# Side-chain substitutions in a nanobody against a Leptolyngbya PAS domain protein

The starting design was a nanobody (VHH) modelled with all three CDR loops and part of its framework against a PAS domain-containing protein from an unclassified Leptolyngbya.

Target sequence, possibly one domain of the protein: MMRIFAFLERDAILQQLIEGVIVTDVKGRITFVNDAASRLHGVAKLDVLPEDYSEMYHLYTEEGHPYPAAELPLSRAVLKDEVVKEARWRIRRSDGTEILVEGNARPVYDEQGRKIAAVLTLRAL

Starting nanobody: QVQLVESGGGVVQPGRSLRLSCAASGSISNILAMGWYRQAPGKQRELVASILSIVDRINYADSVKGRFTISRDNSKNTMYLQMNSLKPEDTAVYYCYALKLYSDGGYGAGLYAYWGQGTQVTVSS

Structure prediction before any mutation:
């Protein structure tokens, strides 16, 4: 019951969320980007590792500098086990527009305390 | 595994209020989102309200905004939907849902949706 409904219903729920959601595996490889996150970035590239997040998703500090990949909230969550709340950064889209976003990131653990994923949520400000 | 139990449905006259409850039990860690869907006869399921748990961000469908309020009591693992100024078009079966991250038996992560059994809300003269 759980697996049959989870696959189809999961995608419907995630696609209807207003907030952007990005999920990674334990190494930080991006495995899921919902429609909201795709619209915010103008891209939805999977299989991106933490060292490439900033370049592949066009991420900048609030001051307009390329965001150091290791300091990104999702990088900190997946690589350093940090819970990052209310971080802000800029996204430059390929059409030349730039937006300011606010996001939160955290690692996810199974019942045995093993890290299984990291998740980033974000919204436009 | 997560179990969700809805309660509080019933038959009411237009303009009246109802409060739905959704009690969560079982393995309730790593829930990314919770919320309410509804399904009226002959229609597709419609997202009513959601809480994105990592940030406690609340979103409502336009059709219920200003009339419905979602909330959560973490001490009771219970989510509520306060439905005010009910209209005949609010008649539906209301389902609570939860999205949970957990391991699929390897180092990968799965997203699974869990649903309650539904509670009937009928708004009629």
């Amino acid at each position: 019951m759980m697996r049959i409904f989870a696959f189809l219903e999961r995608d419907a729920i995630l696609q209807q969320l207003i907030e952007g959601v990005i999920v990674t595996d334990v190494k930080g490889r991006i495995t899921f980007v919902n429609d909201a996150a795709s619209r915010l970035h103008g891209v939805a590239k999977l299989d991106v590792l933490p060292e490439d997040y900033s370049e592949m998703y066009h991420l900048y500090t609030e001051e307009g500098h390329p965001y150091p990949a290791a300091e990104l909230p999702l990088s900190r969550a997946v690589l350093k086990d940090e819970v990052v709340k209310e971080a802000r950064w800029r996204i430059r889209r390929s059409d030349g527009t730039e937006i300011l976003v606010e996001g939160n990131a955290r690692p996810v653990y199974d019942e045995q305390g093993r890290k299984i994923a990291a998740v980033l949520t974000l919204r436009a400000l | 595994q997560v179990q969700l139990v809805e309660s509080g449905g019933g038959v009411v006259q237009p303009g009246r209020s109802l409060r739905l409850s959704c009690a969560a039990s079982g393995s309730i860690s790593n829930i990314l989102a919770m919320g309410w869907y509804r399904q009226a006869p002959g229609k597709q399921r419609e997202l009513v309200a959601s809480i994105l748990s990592i940030v406690d961000r609340i979103n409502y469908a336009d059709s219920v905004k200003g009339r419905f309020t979602i909330s959560r009591d973490n001490s009771k693992n219970t989510m509520y939907l306060q439905m005010n100024s009910l209209k005949p078009e609010d008649t539906a079966v209301y389902y609570c849902y939860a999205l949970k991250l957990y391991s699929d038996g390897g180092y990968g992560a799965g997203l699974y949706a869990y649903w309650g059994q539904g509670t009937q809300v009928t708004v009629s003269s």

None of these nanobodies was made or assayed, so every structure and outcome is a prediction. Numbering runs sequentially along each chain rather than by an antibody scheme, and residues belong to the binder unless labelled as the target's.

Framework Tyr37 and Trp115, with CDR3 Tyr97 and Leu99, gathered around Ile13 on a target helix. CDR2 Leu52 and Ile54 and CDR3 Leu101 lay against the target's strands. Arg57 formed a salt bridge with target Glu19, and CDR1 Ser27 hydrogen-bonded to Glu111 in a target loop. Each design was built on, and compared with, the best so far, called the baseline.

## Design 1: Ala33Ile/Ala109Val

Ala33Ile/Ala109Val was predicted to boost binding greatly. In CDR1, Ala33 had made no lasting contact, whereas isoleucine reached target Leu17. In CDR3, Ala109 had only grazed target Ile116 and Ala117, and valine rested against both. The pose shifted, bringing Leu32 onto target Val21 and Thr121.

Larger, branched side chains probably filled space beside these hydrophobic residues, although neither substitution was tried alone. Both entered the baseline.

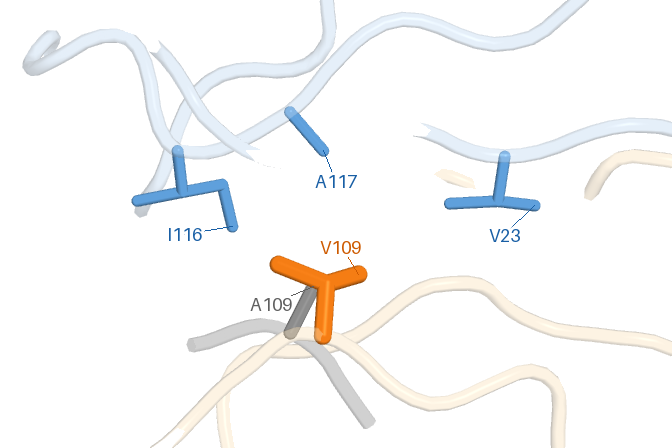
Ala109Val near target Val23, Ile116 and Ala117, with the old side chain gray, the new one orange and target residues blue. Here and below, any dashes link polar atoms that lie close in one sampled model; the text follows the consensus of the predictions, so the two can differ.

## Design 2: Leu52Ile/Val109Met

Leu52Ile/Val109Met was predicted to be strongly deleterious. Ile52 still met target Glu19 and Thr121, and Met109 still met target Ile116 and Ala117. However, the nanobody moved, Leu32 left target Val21 and Thr121, and Ile54 left target Asn104.

Both replacements were hydrophobic, so shape was the likelier problem: isoleucine branches nearer the backbone than leucine, and methionine is longer than valine. The baseline was unchanged.

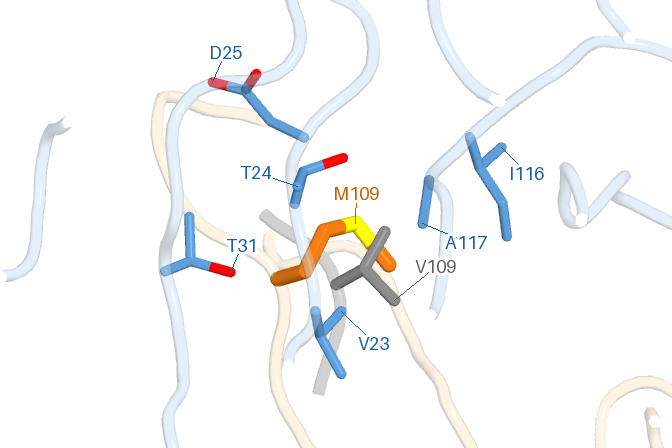
Val109Met beside target Asp25, Thr31, Ile116 and Ala117.

## Design 3: Leu101Pro/Leu111Gln

Predicted binding diminished sharply with Leu101Pro/Leu111Gln. In the baseline, Leu101 covered target Val23, Val108 and Val119, while Leu111 leaned on target Phe32. The variant could not be placed reliably, leaving its contacts unknown. Proline may have distorted CDR3, and polar glutamine may have matched the aromatic ring less well. Neither was kept.

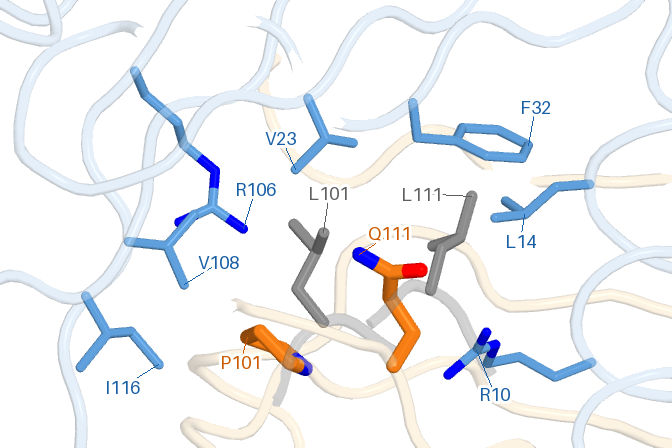
Leu101Pro and Leu111Gln with target Leu14, Val23, Phe32 and Val108.

## Design 4: Asn30Ser/Leu111Arg/Tyr112Ala/Ala113Asp

Asn30Ser/Leu111Arg/Tyr112Ala/Ala113Asp was predicted to be beneficial. Arg111 preserved the contact with target Phe32 and added a salt bridge to target Asp11. Arginine can serve both roles because its charge sits at the end of a long hydrocarbon stem.

The other positions loosened. Ser30 gave up asparagine's packing against target Val108 and its hydrogen bond to the backbone of target Tyr109. Ala112 lost a faint touch on target Arg10, and Asp113 only brushed target Glu9, where alanine had rested. In the shifted pose, Ile28 and Ser29 gained hydrogen bonds to target Glu111, while Leu32 left target Val21 and Thr121. The new polar contacts plausibly outweighed the losses, and all four substitutions were carried forward.

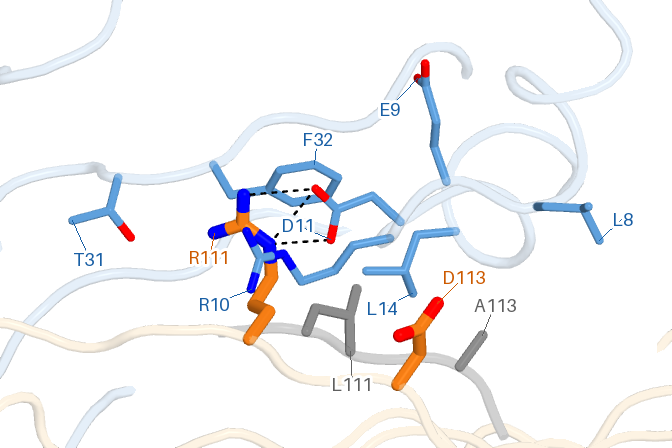
Leu111Arg and Ala113Asp near target Glu9, Arg10, Asp11 and Phe32.

## Design 5: Ser27Asp/Leu32Ile/Arg57Tyr/Ala112Thr

Together, Ser27Asp/Leu32Ile/Arg57Tyr/Ala112Thr were predicted to diminish binding. Tyr57 stayed against target Glu19 but could not replace the salt bridge, and Asp27 put a negative charge beside target Glu111. Ile32 made only glancing contacts where leucine had sat on target Leu14 and Val119. Position 112 remained uninvolved.

Lys100 gained a salt bridge to target Glu111, apparently too little compensation for the poorer packing and charge pairing elsewhere. The set was dropped.

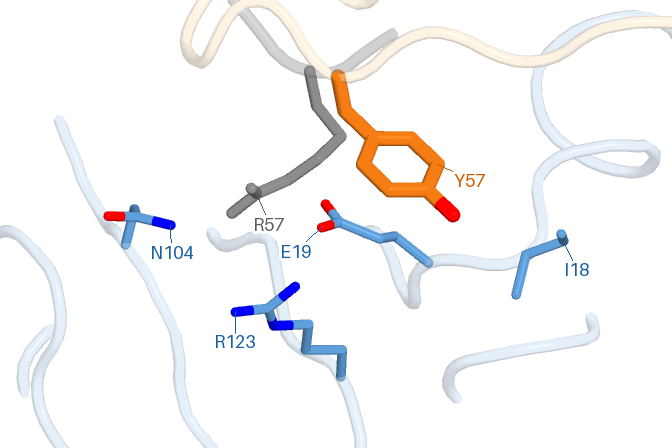
Arg57Tyr with target Ile18, Glu19, Asn104 and Arg123.

## Design 6: Ile28Arg/Leu101Asp

Ile28Arg/Leu101Asp was predicted to be highly deleterious, and the baseline stood. Ile28 had bonded to target Glu111 through its backbone, and Leu101 had covered target Val23 and Val108. No dependable pose emerged for the variant. Burying a carboxylate against valines is costly because it sheds water without finding a polar partner, which offers one explanation, though Arg28 may have contributed.

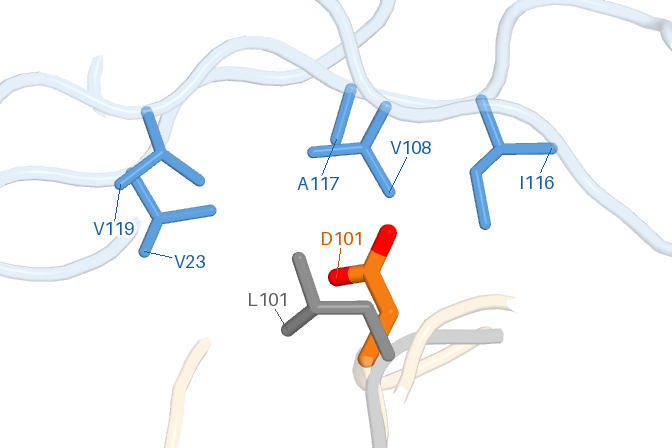
Leu101Asp, laid onto the baseline pose, near target Val23, Val108 and Val119.

## Design 7: Ser29Asn/Ala112Glu

The predicted effect of Ser29Asn/Ala112Glu was neutral. Asn29 retained much of serine's hydrogen bonding with target Glu111, though not the bond to that residue's backbone. Glu112 just reached target Arg10, where alanine had made no stable contact. Elsewhere, Ile54 gained packing with target Val119 and Thr121 as Ser50 slipped off target Ile13. The changes seemed to cancel, and the pair was not adopted.

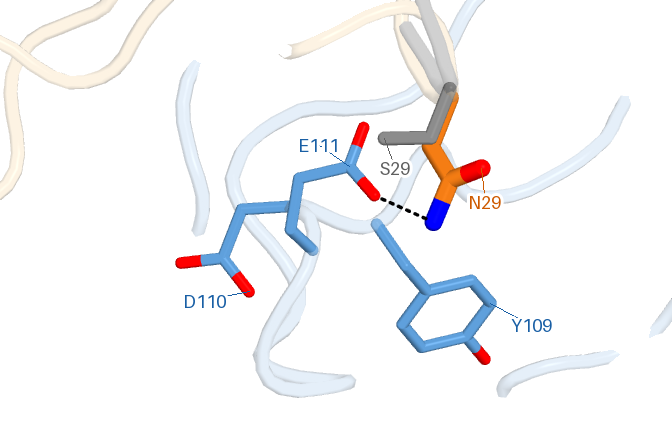
Ser29Asn beside target Tyr109, Asp110 and Glu111.

## Design 8: Ile54Thr/Leu101Ser

Ile54Thr/Leu101Ser was predicted to diminish binding severely. Ile54 had lain against target Arg106, and Leu101 against target Val23 and Val108. With small hydroxyl-bearing side chains at both positions, the nanobody's placement became uncertain. Removing nonpolar surface from two loops probably weakened their hold on the target's strands. Both substitutions were discarded.

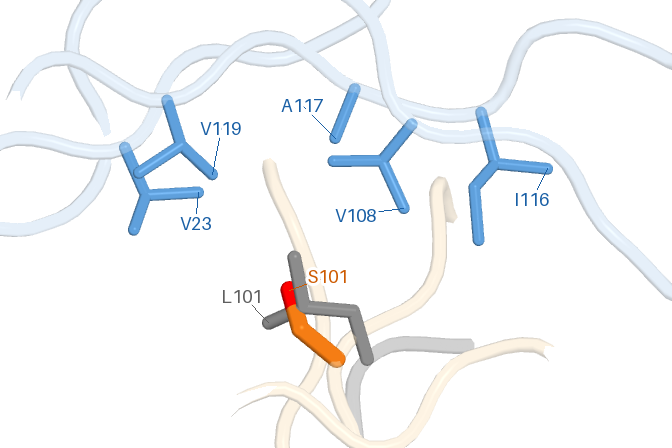
Leu101Ser, superimposed on the baseline pose, with target Val23, Val108 and Ile116.

## Design 9: Leu52Val/Tyr97Ser/Tyr102Val/Asp113Asn

Leu52Val/Tyr97Ser/Tyr102Val/Asp113Asn was predicted to be deleterious and was not retained. Val52 fell short of leucine's packing against target Glu19 and Thr121, and Ser97 scarcely reached target Ile13, which tyrosine had covered. Position 102 stayed marginal, while Asn113 gained a hydrogen bond to the backbone of target Glu9.

Leu32, Leu47 and Ser50 also lost contacts with the target helix, suggesting that trimming side chains can loosen an interface beyond the substituted sites.

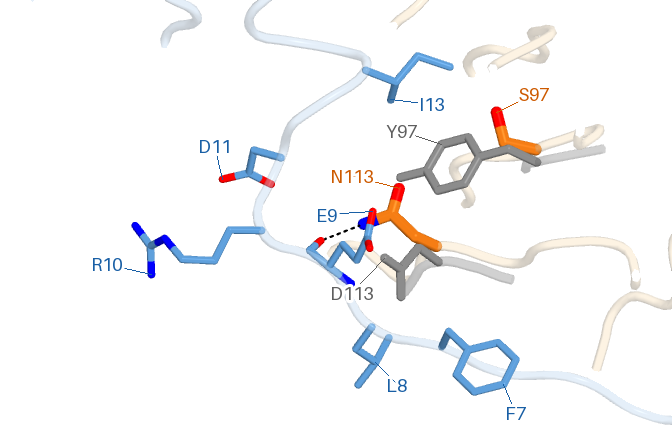
Asp113Asn and Tyr97Ser near target Glu9, Arg10 and Ile13.

## Design 10: Arg57Gly/Leu101Phe

With Arg57Gly/Leu101Phe, binding was predicted to diminish greatly. Glycine removed the salt bridge to target Glu19. Phe101 kept leucine's partners, target Val23 and Val108, and added target Val119, but Tyr37 came off target Ile13 and Val109 off target Thr31.

The missing charge pair, a more flexible CDR2 or the ring's bulk could each have been responsible. The baseline remained in place.

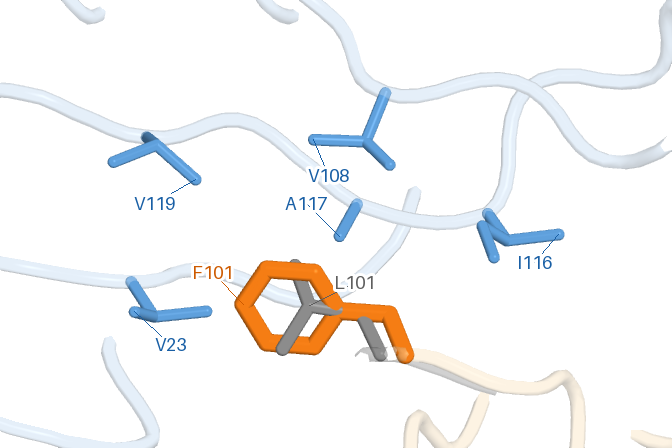
Leu101Phe among target Val23, Val108 and Val119.

## Design 11: Met34Ile/Leu52Gly/Ile54Val/Tyr102Phe

Met34Ile/Leu52Gly/Ile54Val/Tyr102Phe was predicted to be strongly deleterious. Met34 and Tyr102 had been peripheral, whereas Leu52 had pressed against target Glu19 and Thr121, and Ile54 against target Arg106. Lost CDR2 packing was therefore a reasonable suspect, but there was no trustworthy pose to confirm it. None of these substitutions was kept.

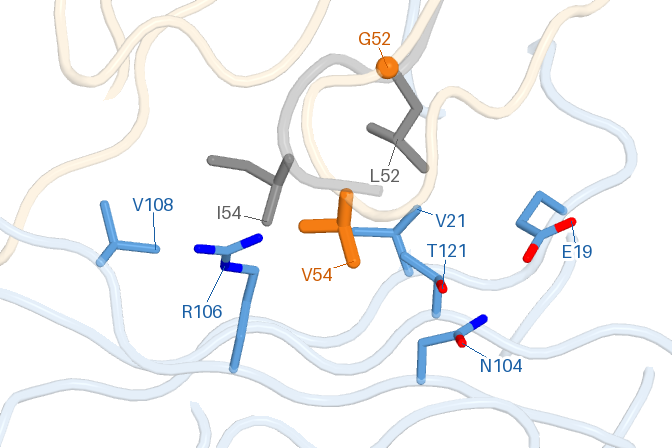
Ile54Val and Leu52Gly, laid onto the baseline pose, with target Glu19, Arg106 and Thr121.

## Design 12: Ser30Asn/Ile33Ala/Ser53Ile/Arg111Leu

Ser30Asn/Ile33Ala/Ser53Ile/Arg111Leu, which restored three starting residues, was predicted to diminish binding. Ile33 had spanned target Ile13, Leu14 and Leu17, but alanine reached only the first. Leu111 lost arginine's salt bridge to target Asp11 and its contact with target Phe32. Asn30 touched the target only lightly, as serine had, and position 53 stayed out of contact.

This supported the value of Ile33 and Arg111 without separating their effects, and the baseline held.

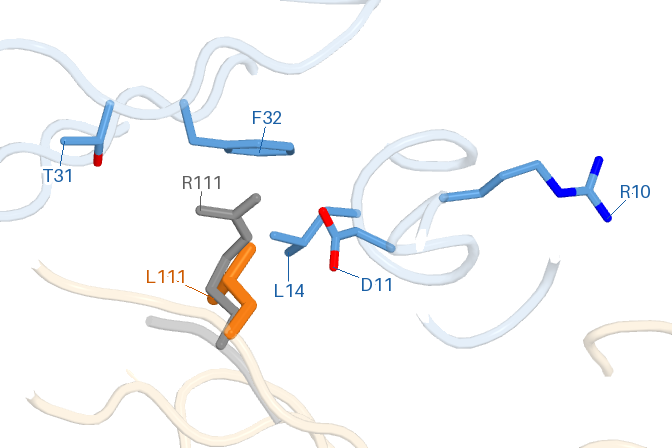
Arg111Leu near target Asp11, Leu14 and Phe32.

## Design 13: Ser30Asp/Tyr97Arg

The prediction for Ser30Asp/Tyr97Arg was deleterious. Arg97 maintained tyrosine's contact with target Ile13 and hydrogen-bonded to the backbone of target Glu9 and Arg10. Asp30, however, replaced a lightly engaged serine with a negative charge near target Glu111. Ile28 and Ser29 lost backbone hydrogen bonds to that glutamate, which paired with Lys100. Repulsion may have disturbed CDR1, and the pair was set aside.

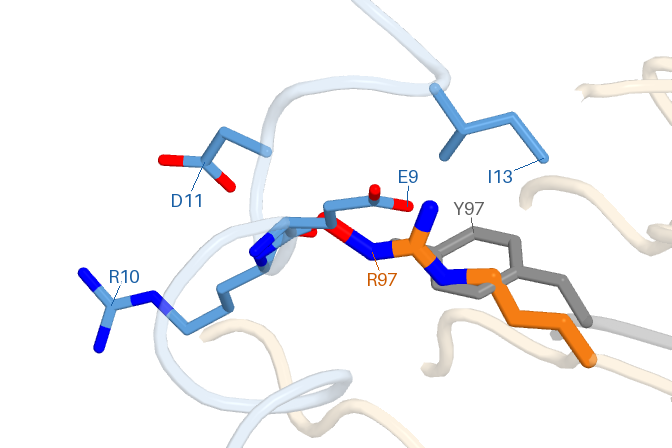
Tyr97Arg beside target Glu9, Arg10, Asp11 and Ile13.

## Design 14: Ile58Pro/Asn59His

Ile58Pro/Asn59His was predicted to boost binding. Asn59 had skimmed target Gln16 and Leu17, whereas the histidine ring settled against that leucine. Position 58 had no stable target contact before or after. Elsewhere, Leu52 gained target Val21, Ile54 gained target Thr121, and Leu99 gained target Arg10.

Histidine offers a broader packing face, and proline may have steadied CDR2 by restricting its backbone. The two joined the baseline together.

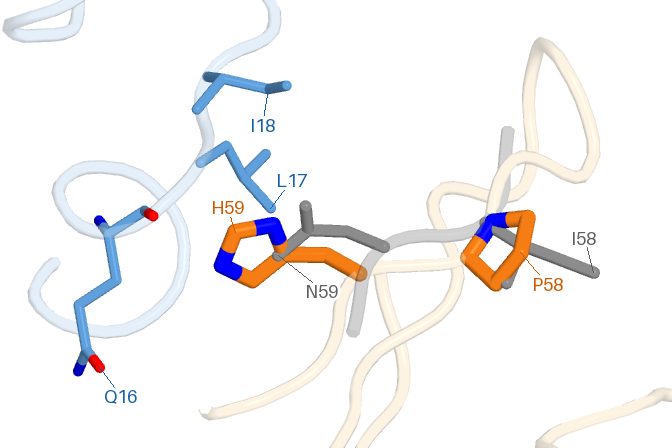
Asn59His and Ile58Pro with target Gln16, Leu17 and Ile18.

## Design 15: Leu101Trp/Asp113Glu

Leu101Trp/Asp113Glu was predicted to be highly deleterious and was left behind. The direct contacts did not explain this: Trp101 still met target Val23 and Val108, and Glu113 still met target Arg10. Farther away, Ser29 lost its hydrogen bond to target Tyr109, Leu32 left target Val119, and Leu52 left target Val21. The larger side chains may have kept neighbouring loops from seating fully.

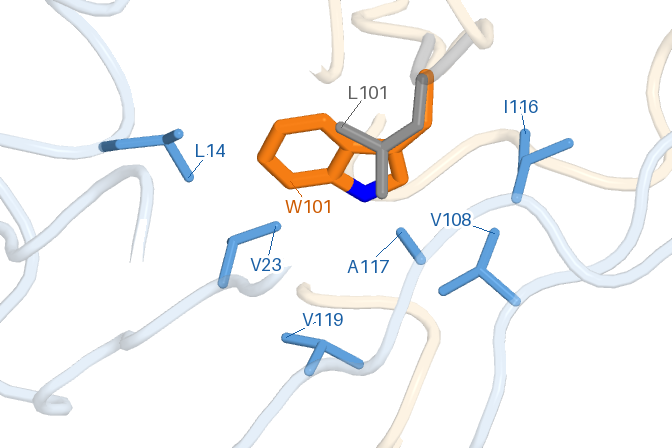
Leu101Trp near target Leu14, Val23, Val108 and Val119.

## Design 16: Gly26His/Ile54Leu

Gly26His/Ile54Leu was predicted to diminish binding. Leu54 kept isoleucine's contacts with target Arg106 and Thr121 but traded target Val119 for target Asn104. His26, like glycine, hardly met target Glu111, yet Ile28 and Ser29 lost backbone hydrogen bonds to it. Glycine may have permitted a CDR1 shape that histidine disfavored, or the CDR2 change may have altered the fit. The baseline was retained.

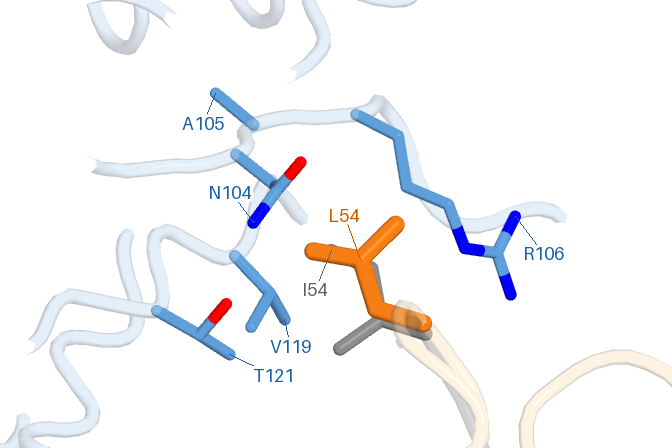
Ile54Leu with target Asn104, Arg106, Val119 and Thr121.

## The final design

Design 14 was the best overall, with a confidently modelled interface and far better predicted binding than the start. It carried Asn30Ser/Ala33Ile/Ile58Pro/Asn59His/Ala109Val/Leu111Arg/Tyr112Ala/Ala113Asp.

Final nanobody: QVQLVESGGGVVQPGRSLRLSCAASGSISSILIMGWYRQAPGKQRELVASILSIVDRPHYADSVKGRFTISRDNSKNTMYLQMNSLKPEDTAVYYCYALKLYSDGGYGVGRADYWGQGTQVTVSS

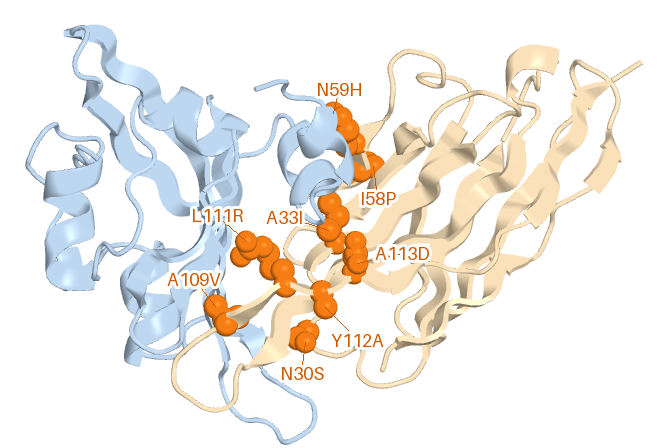
The final complex, with the target pale blue, the binder pale orange and side chains that differ from the start as orange spheres.

## What this target wants from a binder

The predictions favored closely fitted nonpolar side chains on two surfaces. Around the target's Ile13, Leu14 and Leu17, these were Ile33 and Leu99, joined by the rings of Tyr97 and His59. On the target's strands, they were the medium-sized aliphatics Leu52, Ile54, Leu101 and Val109. Every design that replaced Leu101 fared far worse, whether with proline or a polar, charged or aromatic residue. Designs altering Leu52 or Ile54 also lost ground, even with isomers.

Around this core, the predictions favored Arg57 and Arg111 opposite target Glu19 and Asp11, and a CDR1 backbone able to hydrogen-bond to target Glu111. Positions 29 and 112 appeared more tolerant.

They argued against acidic residues at positions 27 and 30, shortening the packing side chains, and extra bulk at Leu101 or Val109. Because substitutions always came in groups, each single-position preference remains an inference.